Student: What is the target here, and which part of it does the binder sit on?

Tutor: It is a DUF1090 domain-containing protein from Pseudomonas, and the sequence shown may be only one domain of it. The site is mostly helical. One helix offers nonpolar V36 and I37, then polar N40, N41, D43 and S44, then G47, D48 and E51. Target E66, Y70 and R94 lie on other helical stretches, and a loop supplies R25 to V28.

Student: These are the sequences I have.
Target: MRVFAACLPSVLLIQPMTASAAEARSTVPDDVSSYVIKRNNCDSLRGDIPEQDPADPDNIHRLASEANKYCKGTDQQLKQLKEKYAENESVLKRLSGYEEHIEADMSQ
Starting binder, a 92-residue minibinder: SEELELIIEITEILFPLIYGKNKKLTKEEKETRKDFKKVLRAPEEGEFTLENIELMRKILEKVKEKLGKKAKDEIEEAEELINELEEVIKNQ

Predicted complex (target, then binder):
């Protein structure tokens, strides 16, 4: 439902921004890219859990354990990146699509 | 890097098209999610290869079959980005 709700490129509004083209082609910092890759793996595995057979709890536990391998530490990582890049609107916009505080749901 | 930026953009477009609202999934949709997870894993496991490009194209075809005109703009944008990524990989 709210996973990646902000990732539609059509939200790139028709607003005229003099620096938009340069910002759109600017490199994503390596620590942000690393987080995004890790978090997308986390989110894809989390997204598969509701689709599993409820009569097969061992498979659900295995998948949750695998997801937590990628999800562990991502709440703090997201917070730290938003603080580090507080002056970088392009980075903040990219990070705004990720739900905060997802690890509490996984720690059971 | 330019390669990672393109991968991230493509997956941002495809992710909501593949992981929509919770619904009973067909076998084909389950296979598409399996393929997508391979794409998501590839940057962590090593280089993103032309085999991963073919996998992205296979995923896009399945999205096109399922959503068609409902996601026309997203599908067209993803295809353009996949073409760019392929050129980046070939020029490495």
């Amino acid at each position: 439902m709210r996973v990646f709700a902000a990732c539609l490129p059509s939200v790139l509004l028709i607003q005229p921004m003099t620096a938009s083209a340069a910002e759109a082609r600017s490199t994503v910092p390596d620590d942000v890219s690393s987080y995004v890759i890790k978090r997308n793996n986390c989110d894809s595995l989390r997204g598969d859990i509701p689709e599993q057979d409820p009569a097969d709890p061992d498979n659900i536990h295995r998948l949750a354990s695998e997801a937590n391998k990628y999800c562990k530490g991502t709440d703090q990582q997201l917070k730290q990146l938003k603080e580090k890049y507080a002056e970088n609107e392009s980075v903040l916009k990219r990070l705004s699509g990720y739900e905060e505080h997802i690890e509490a749901d996984m720690s059971q | 890097s330019e390669e990672l930026e393109l991968i991230i953009e493509i997956t941002e477009i495809l992710f909501p098209l593949i992981y929509g609202k919770n619904k009973k999934l067909t076998k084909e949709e389950k296979e598409t999610r399996k393929d997508f997870k391979k794409v998501l894993r590839a940057p962590e496991e090593g280089e993103f290869t032309l085999e991963n490009i073919e996998l992205m194209r296979k995923i896009l075809e399945k999205v096109k079959e399922k959503l068609g005109k409902k996601a026309k703009d997203e599908i067209e944008e993803a295809e353009e980005l996949i073409n760019e990524l392929e050129e980046v990989i070939k020029n490495q």

Tutor: Keep in mind that the structures and outcomes alike are computed, not measured: each effect comes from comparing how a structure prediction model scores the interfaces. Whether any of these designs really binds is unknown.

Student: The first step is R41S. Binder R41, on helix 2, forms a salt bridge with target E66. Would this substitution make the binder better?

Tutor: Probably not; it looks much worse. S41 keeps only a backbone H-bond to target N41. Elsewhere, binder F15 loses its packing on target N40 and L25 its packing on E51. Serine has no charge to pair with E66, which probably matters here.

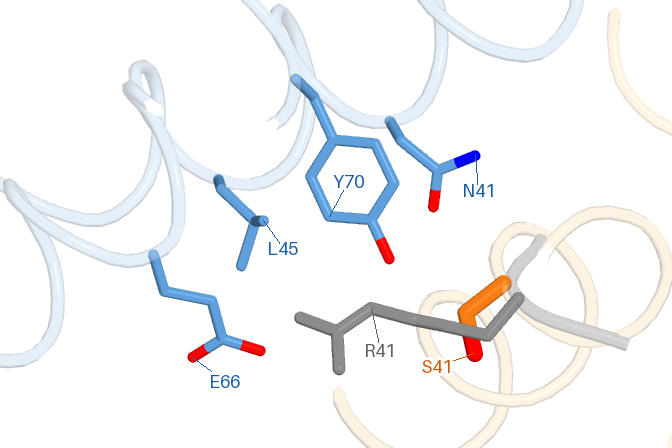
R41S, with the old side chain in gray, the new one in orange and target residues N41, L45, E66 and Y70 in blue. Dashes in these pictures mark polar contacts in a single prediction; only those that persist from model to model count as bonds in the text.

Student: So R41 stays in the baseline. Could R41Y give the binder a tighter hold on the target, replacing that same salt bridge with an aromatic ring?

Tutor: No, a much looser hold is predicted. The model finds no reliable placement for Y41, so there are no new contacts to read. The likely reason is again the missing positive charge opposite E66.

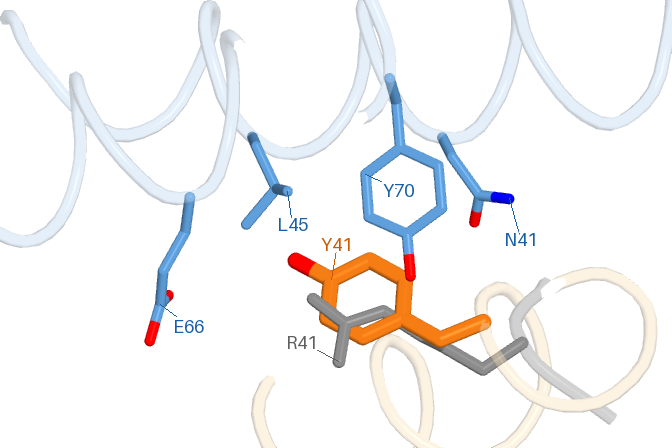
R41Y, drawn with target residues N41, L45, E66 and Y70.

Student: Next is P43K. Binder P43, also on helix 2, packs against target I37. Assess whether the substitution damages binding to the target.

Tutor: It does; predicted binding suffers badly. K43 has no trustworthy position in the model. A charged side chain is probably a poor partner for nonpolar I37.

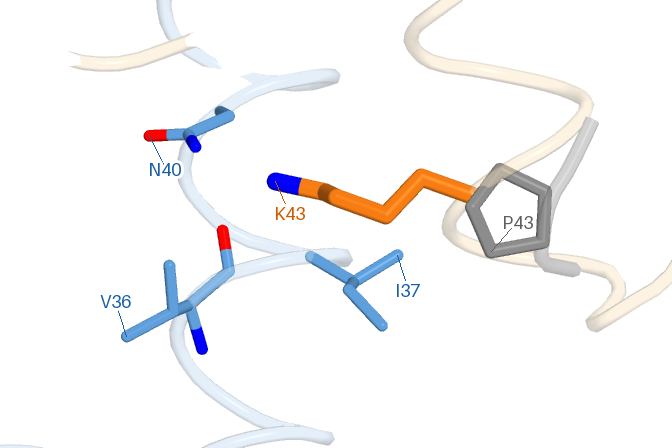
P43K, with the variant laid onto the earlier design's pose, near target residues V36, I37 and N40.

Student: With the baseline still at the starting design, K24A comes next. Binder K24 is in a loop and has no steady contact with the target. Would removing its long side chain make the binder better?

Tutor: Probably not; it looks much worse, and the model loses confidence in where A24 sits. The contacts don't explain so large a drop, since K24 had none to lose.

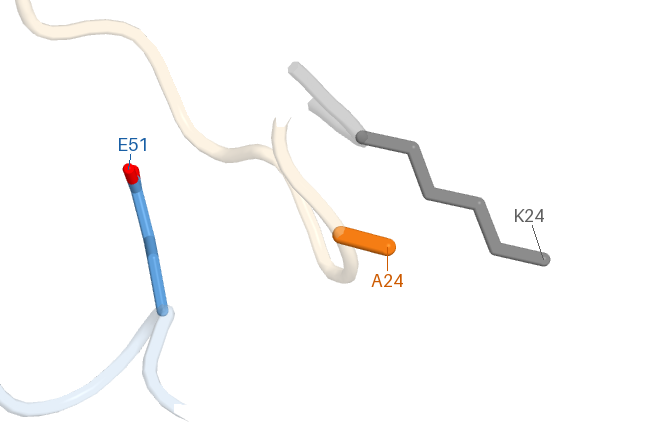
K24A, with target residue E51 drawn.

Student: Then E2R, near the start of helix 1. Binder E2 has no steady contact either. Could reversing its charge give a tighter hold?

Tutor: Yes, a tighter hold is predicted, and E2R joins the baseline. R2 still makes no steady contact, so the contacts leave the gain unexplained.

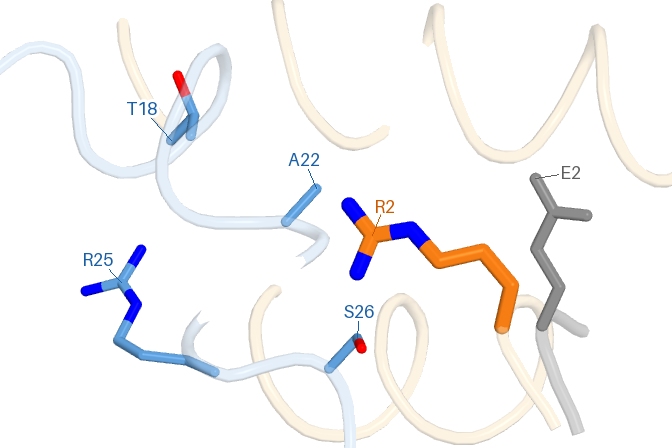
E2R, with target residues T18, A22, R25 and S26.

Student: The next step pairs E12D with E77R. Binder E12, on helix 1, makes a salt bridge with target R94, while E77, on helix 4, touches nothing steadily. Does the pair damage binding?

Tutor: It does; predicted binding suffers. D12 keeps the salt bridge with R94, and R77 still has no steady contact. However, binder L4 loses its packing on target I37, and R33 its H-bond to the backbone of G47. Aspartate's shorter reach may play a part, but the two substitutions can't be separated.

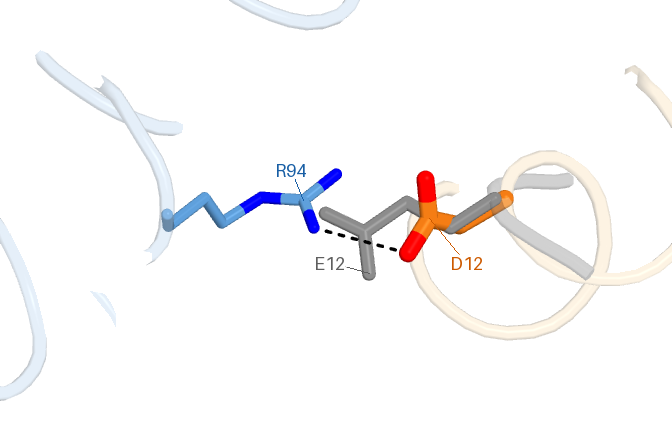
E12D, from the step pairing it with E77R, shown with target residue R94.

Student: Against the E2R baseline, F15Y and N22Q come together. Binder F15, on helix 1, packs on target N40, D43 and S44; N22, in a loop, has no steady contact. Would they make the binder better?

Tutor: Probably not; the pair looks worse. The whole pose shifts. Y15 now only grazes target M1 and F4, and binder Y19 loses its contacts with S44 and G47. Tyrosine's added polar group may fit F15's place less well, though N22Q could share the blame.

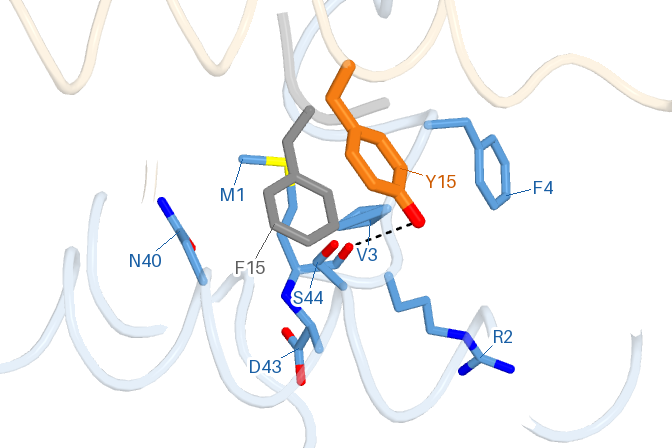
F15Y, from the step pairing it with N22Q, shown with target residues M1, R2, V3, F4, N40, D43 and S44.

Student: Now E44F with V63I. Binder E44, on helix 2, packs on target I37 and Y70, and V63, on helix 3, has no steady contact. Could they give a tighter hold?

Tutor: Yes, a tighter hold is predicted, and both enter the baseline. F44 still packs on I37 and Y70 and adds K38, while I63 remains without a steady contact. An aromatic side chain plausibly suits I37 and Y70 better than a charged one, but V63I was never tested alone, so the credit stays shared.

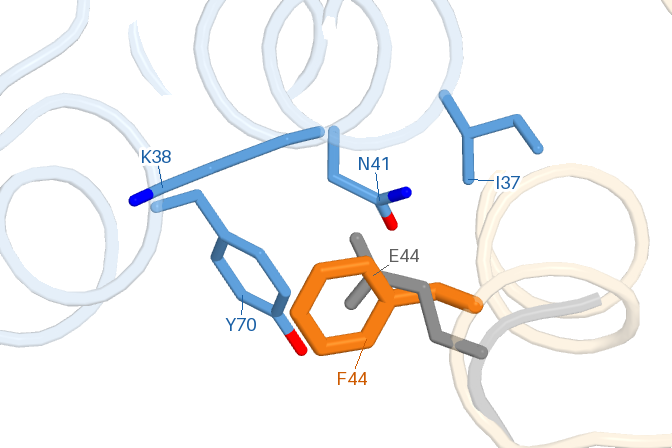
E44F, from the step pairing it with V63I, shown with target residues I37, K38, N41 and Y70.

Student: Back to position 43, with P43R. The proline still packs on target I37. Does arginine damage binding?

Tutor: It does; predicted binding suffers badly. R43 makes only slight contact with I37. As with lysine, a charged group probably suits this nonpolar neighbour poorly.

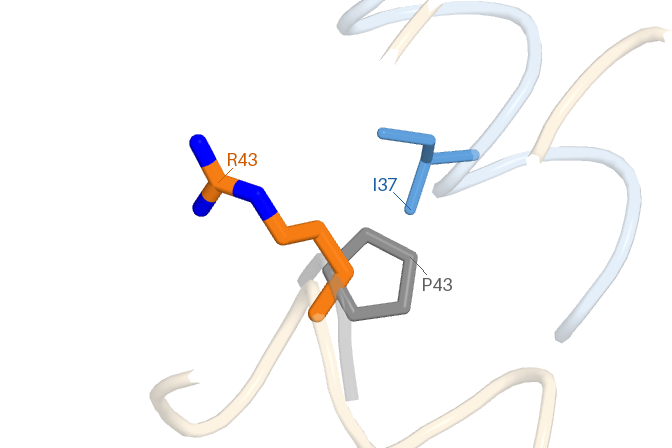
P43R, with target residue I37.

Student: The baseline is unchanged, then. What about K23Q? Binder K23 is a loop residue that just brushes target E51. Would the substitution make the binder better?

Tutor: Probably not; it looks about the same. Q23 brushes E51 just as lightly. The lysine's charge seems to count for little at so faint a contact.

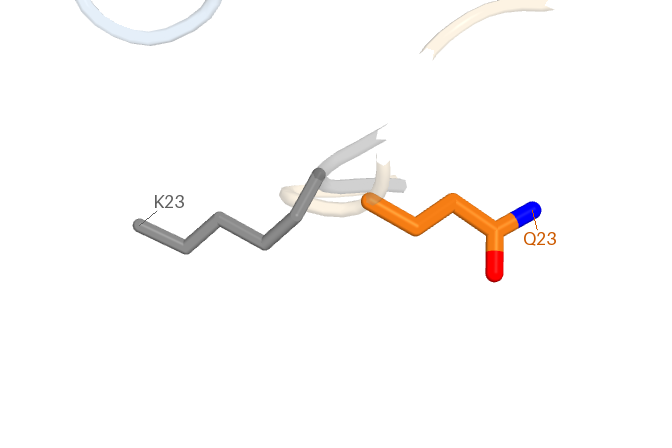
K23Q, with the old binder laid onto the new pose; no target residue is close enough to be drawn.

Student: E5L and R41Q come as a pair. Binder E5, on helix 1, packs on target S26, T27 and V28 and H-bonds to the backbone of T27 and V28. R41 has its salt bridge with E66 and an H-bond to Y70. Could the pair tighten the hold?

Tutor: No, a much looser hold is predicted. L5 packs on S26 and V28 but has lost both H-bonds. Q41 H-bonds to E66 and makes a backbone H-bond to N41, without a salt bridge. Each substitution removes a charge that had a polar or charged partner, so either could contribute.

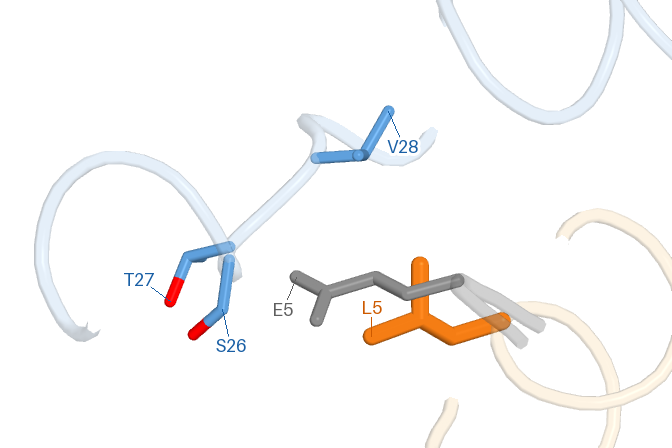
E5L, from the step pairing it with R41Q, shown with target residues S26, T27 and V28.

Student: Position 43 again, now P43I, with the proline still against target I37. Does isoleucine damage binding?

Tutor: It doesn't; predicted binding improves by a large margin, and P43I joins the baseline. I43 also packs on I37. Elsewhere, binder K37 gains packing on target S44, and R41 gains a backbone H-bond to N41. A nonpolar side chain suits I37, though proline is nonpolar too, so that alone doesn't account for the gain.

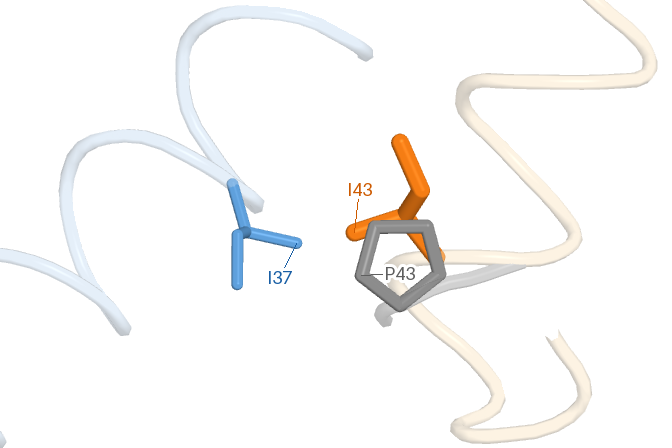
P43I, with target residue I37.

Student: Next, L81F with E84A, both on helix 4 and neither in steady contact with the target. Would they make the binder better?

Tutor: Probably not; the pair looks worse. Neither new residue gains a steady contact, and binder E5 loses its packing on target T27. That is thin evidence, so the cause stays open.

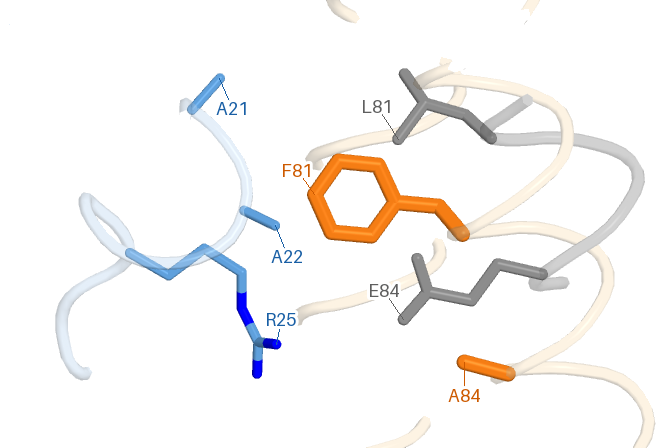
L81F and E84A, with target residues A21, A22 and R25.

Student: Then F15H, on its own this time. The phenylalanine packs on target N40, D43 and S44. Could histidine give a tighter hold?

Tutor: No, a much looser hold is predicted. H15 packs only on D43. Binder E5 also loses T27 and K37 loses S44, while L40 gains packing on N41. Histidine's smaller, more polar ring probably fills this place less well.

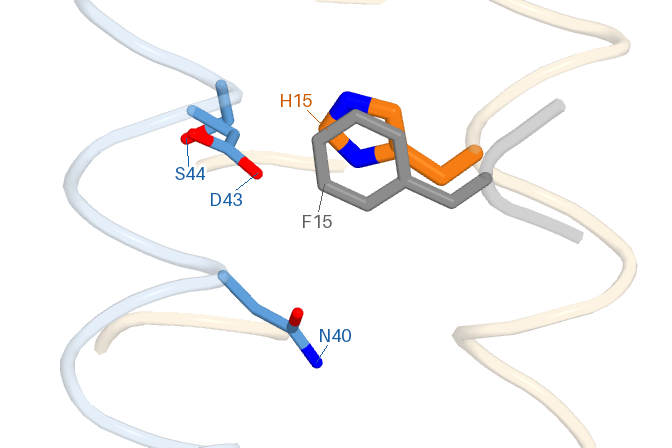
F15H, with target residues N40, D43 and S44.

Student: E12L and L40W come together. Binder E12 holds its salt bridge with target R94; L40, on helix 2, packs on N40 and makes a backbone H-bond to N41. Does the pair damage binding?

Tutor: It does; predicted binding suffers badly, and neither new side chain has a dependable placement. L12 can't form a salt bridge with R94, and tryptophan is much bulkier than leucine. Either could be responsible.

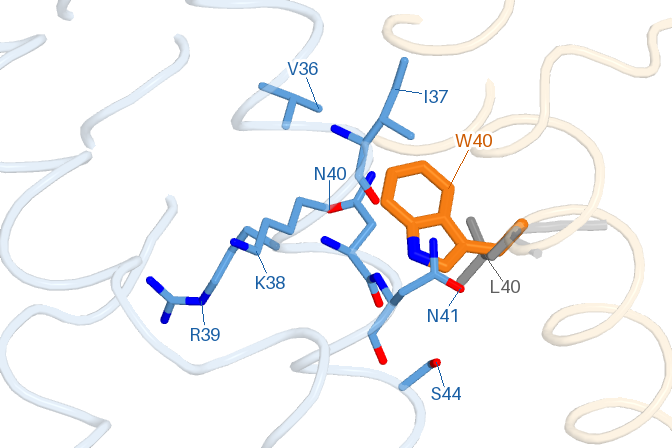
L40W, from the step pairing it with E12L, laid onto the earlier design's pose near target residues V36, I37, K38, R39, N40, N41 and S44.

Student: Position 41 returns with R41K. The arginine has its salt bridge with target E66 and a backbone H-bond to N41. Would lysine make the binder better?

Tutor: Probably not; it looks about the same. K41 keeps the backbone H-bond, but the salt bridge is no longer seen. Lysine does keep the positive charge, which may be why it fares better than serine or tyrosine.

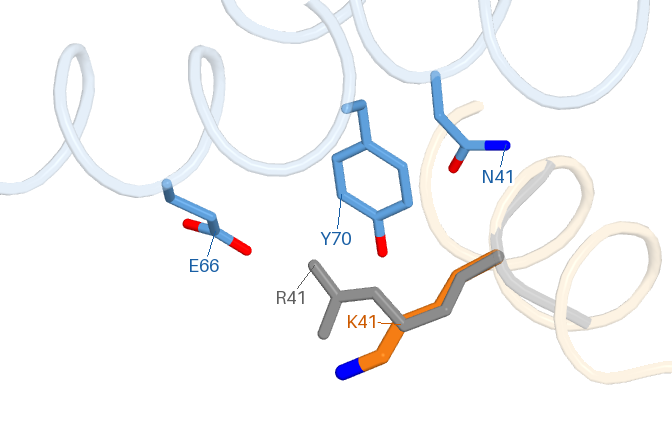
R41K, with target residues N41, E66 and Y70.

Student: And E5D? The glutamate packs on target T27 and V28 and H-bonds to the backbone of V28. Could aspartate tighten the hold?

Tutor: No, the hold is predicted to stay similar. D5 keeps the H-bond and the packing on T27 but loses V28. Keeping the acidic group probably preserves what matters most.

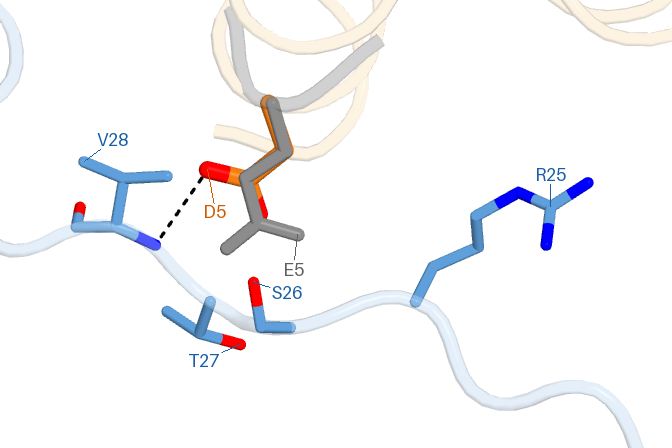
E5D, with target residues R25, S26, T27 and V28.

Student: So which design comes out best overall?

Tutor: The baseline as it now stands: the starting design plus E2R, E44F, V63I and P43I. It is predicted to be far better than the start.
Final binder: SRELELIIEITEILFPLIYGKNKKLTKEEKETRKDFKKVLRAIFEGEFTLENIELMRKILEKIKEKLGKKAKDEIEEAEELINELEEVIKNQ

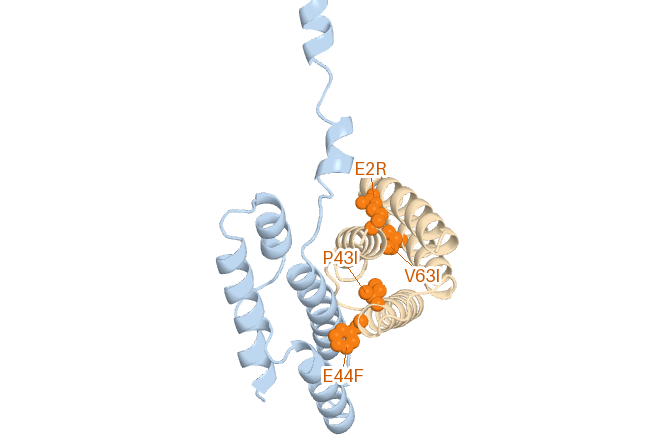
The whole final complex, with the target in pale blue, the binder in pale orange and the side chains that differ from the start as orange spheres.

Student: What does this target want from a binder, then?

Tutor: The predictions favor a nonpolar patch facing target I37: isoleucine at 43, where lysine and arginine both fare much worse, and probably phenylalanine at 44, which also reaches K38 and Y70. They favor phenylalanine at 15, against N40, D43 and S44; histidine does much worse, and tyrosine did worse in a pair.

Around that patch, charge matters. Position 41 wants a positive side chain near E66, arginine or lysine. Position 5 wants an acidic one that H-bonds to the backbone of V28, glutamate or aspartate. Glutamate at 12, paired with R94, and leucine at 40, on N40, look worth keeping, though their substitutions were tested only in pairs. R33 and K37, both in salt bridges with D48, were never varied.

Avoid charge at 43 and uncharged side chains at 41. Treat residues without contacts with care too: K24A hurts and E2R helps, and the contacts explain neither.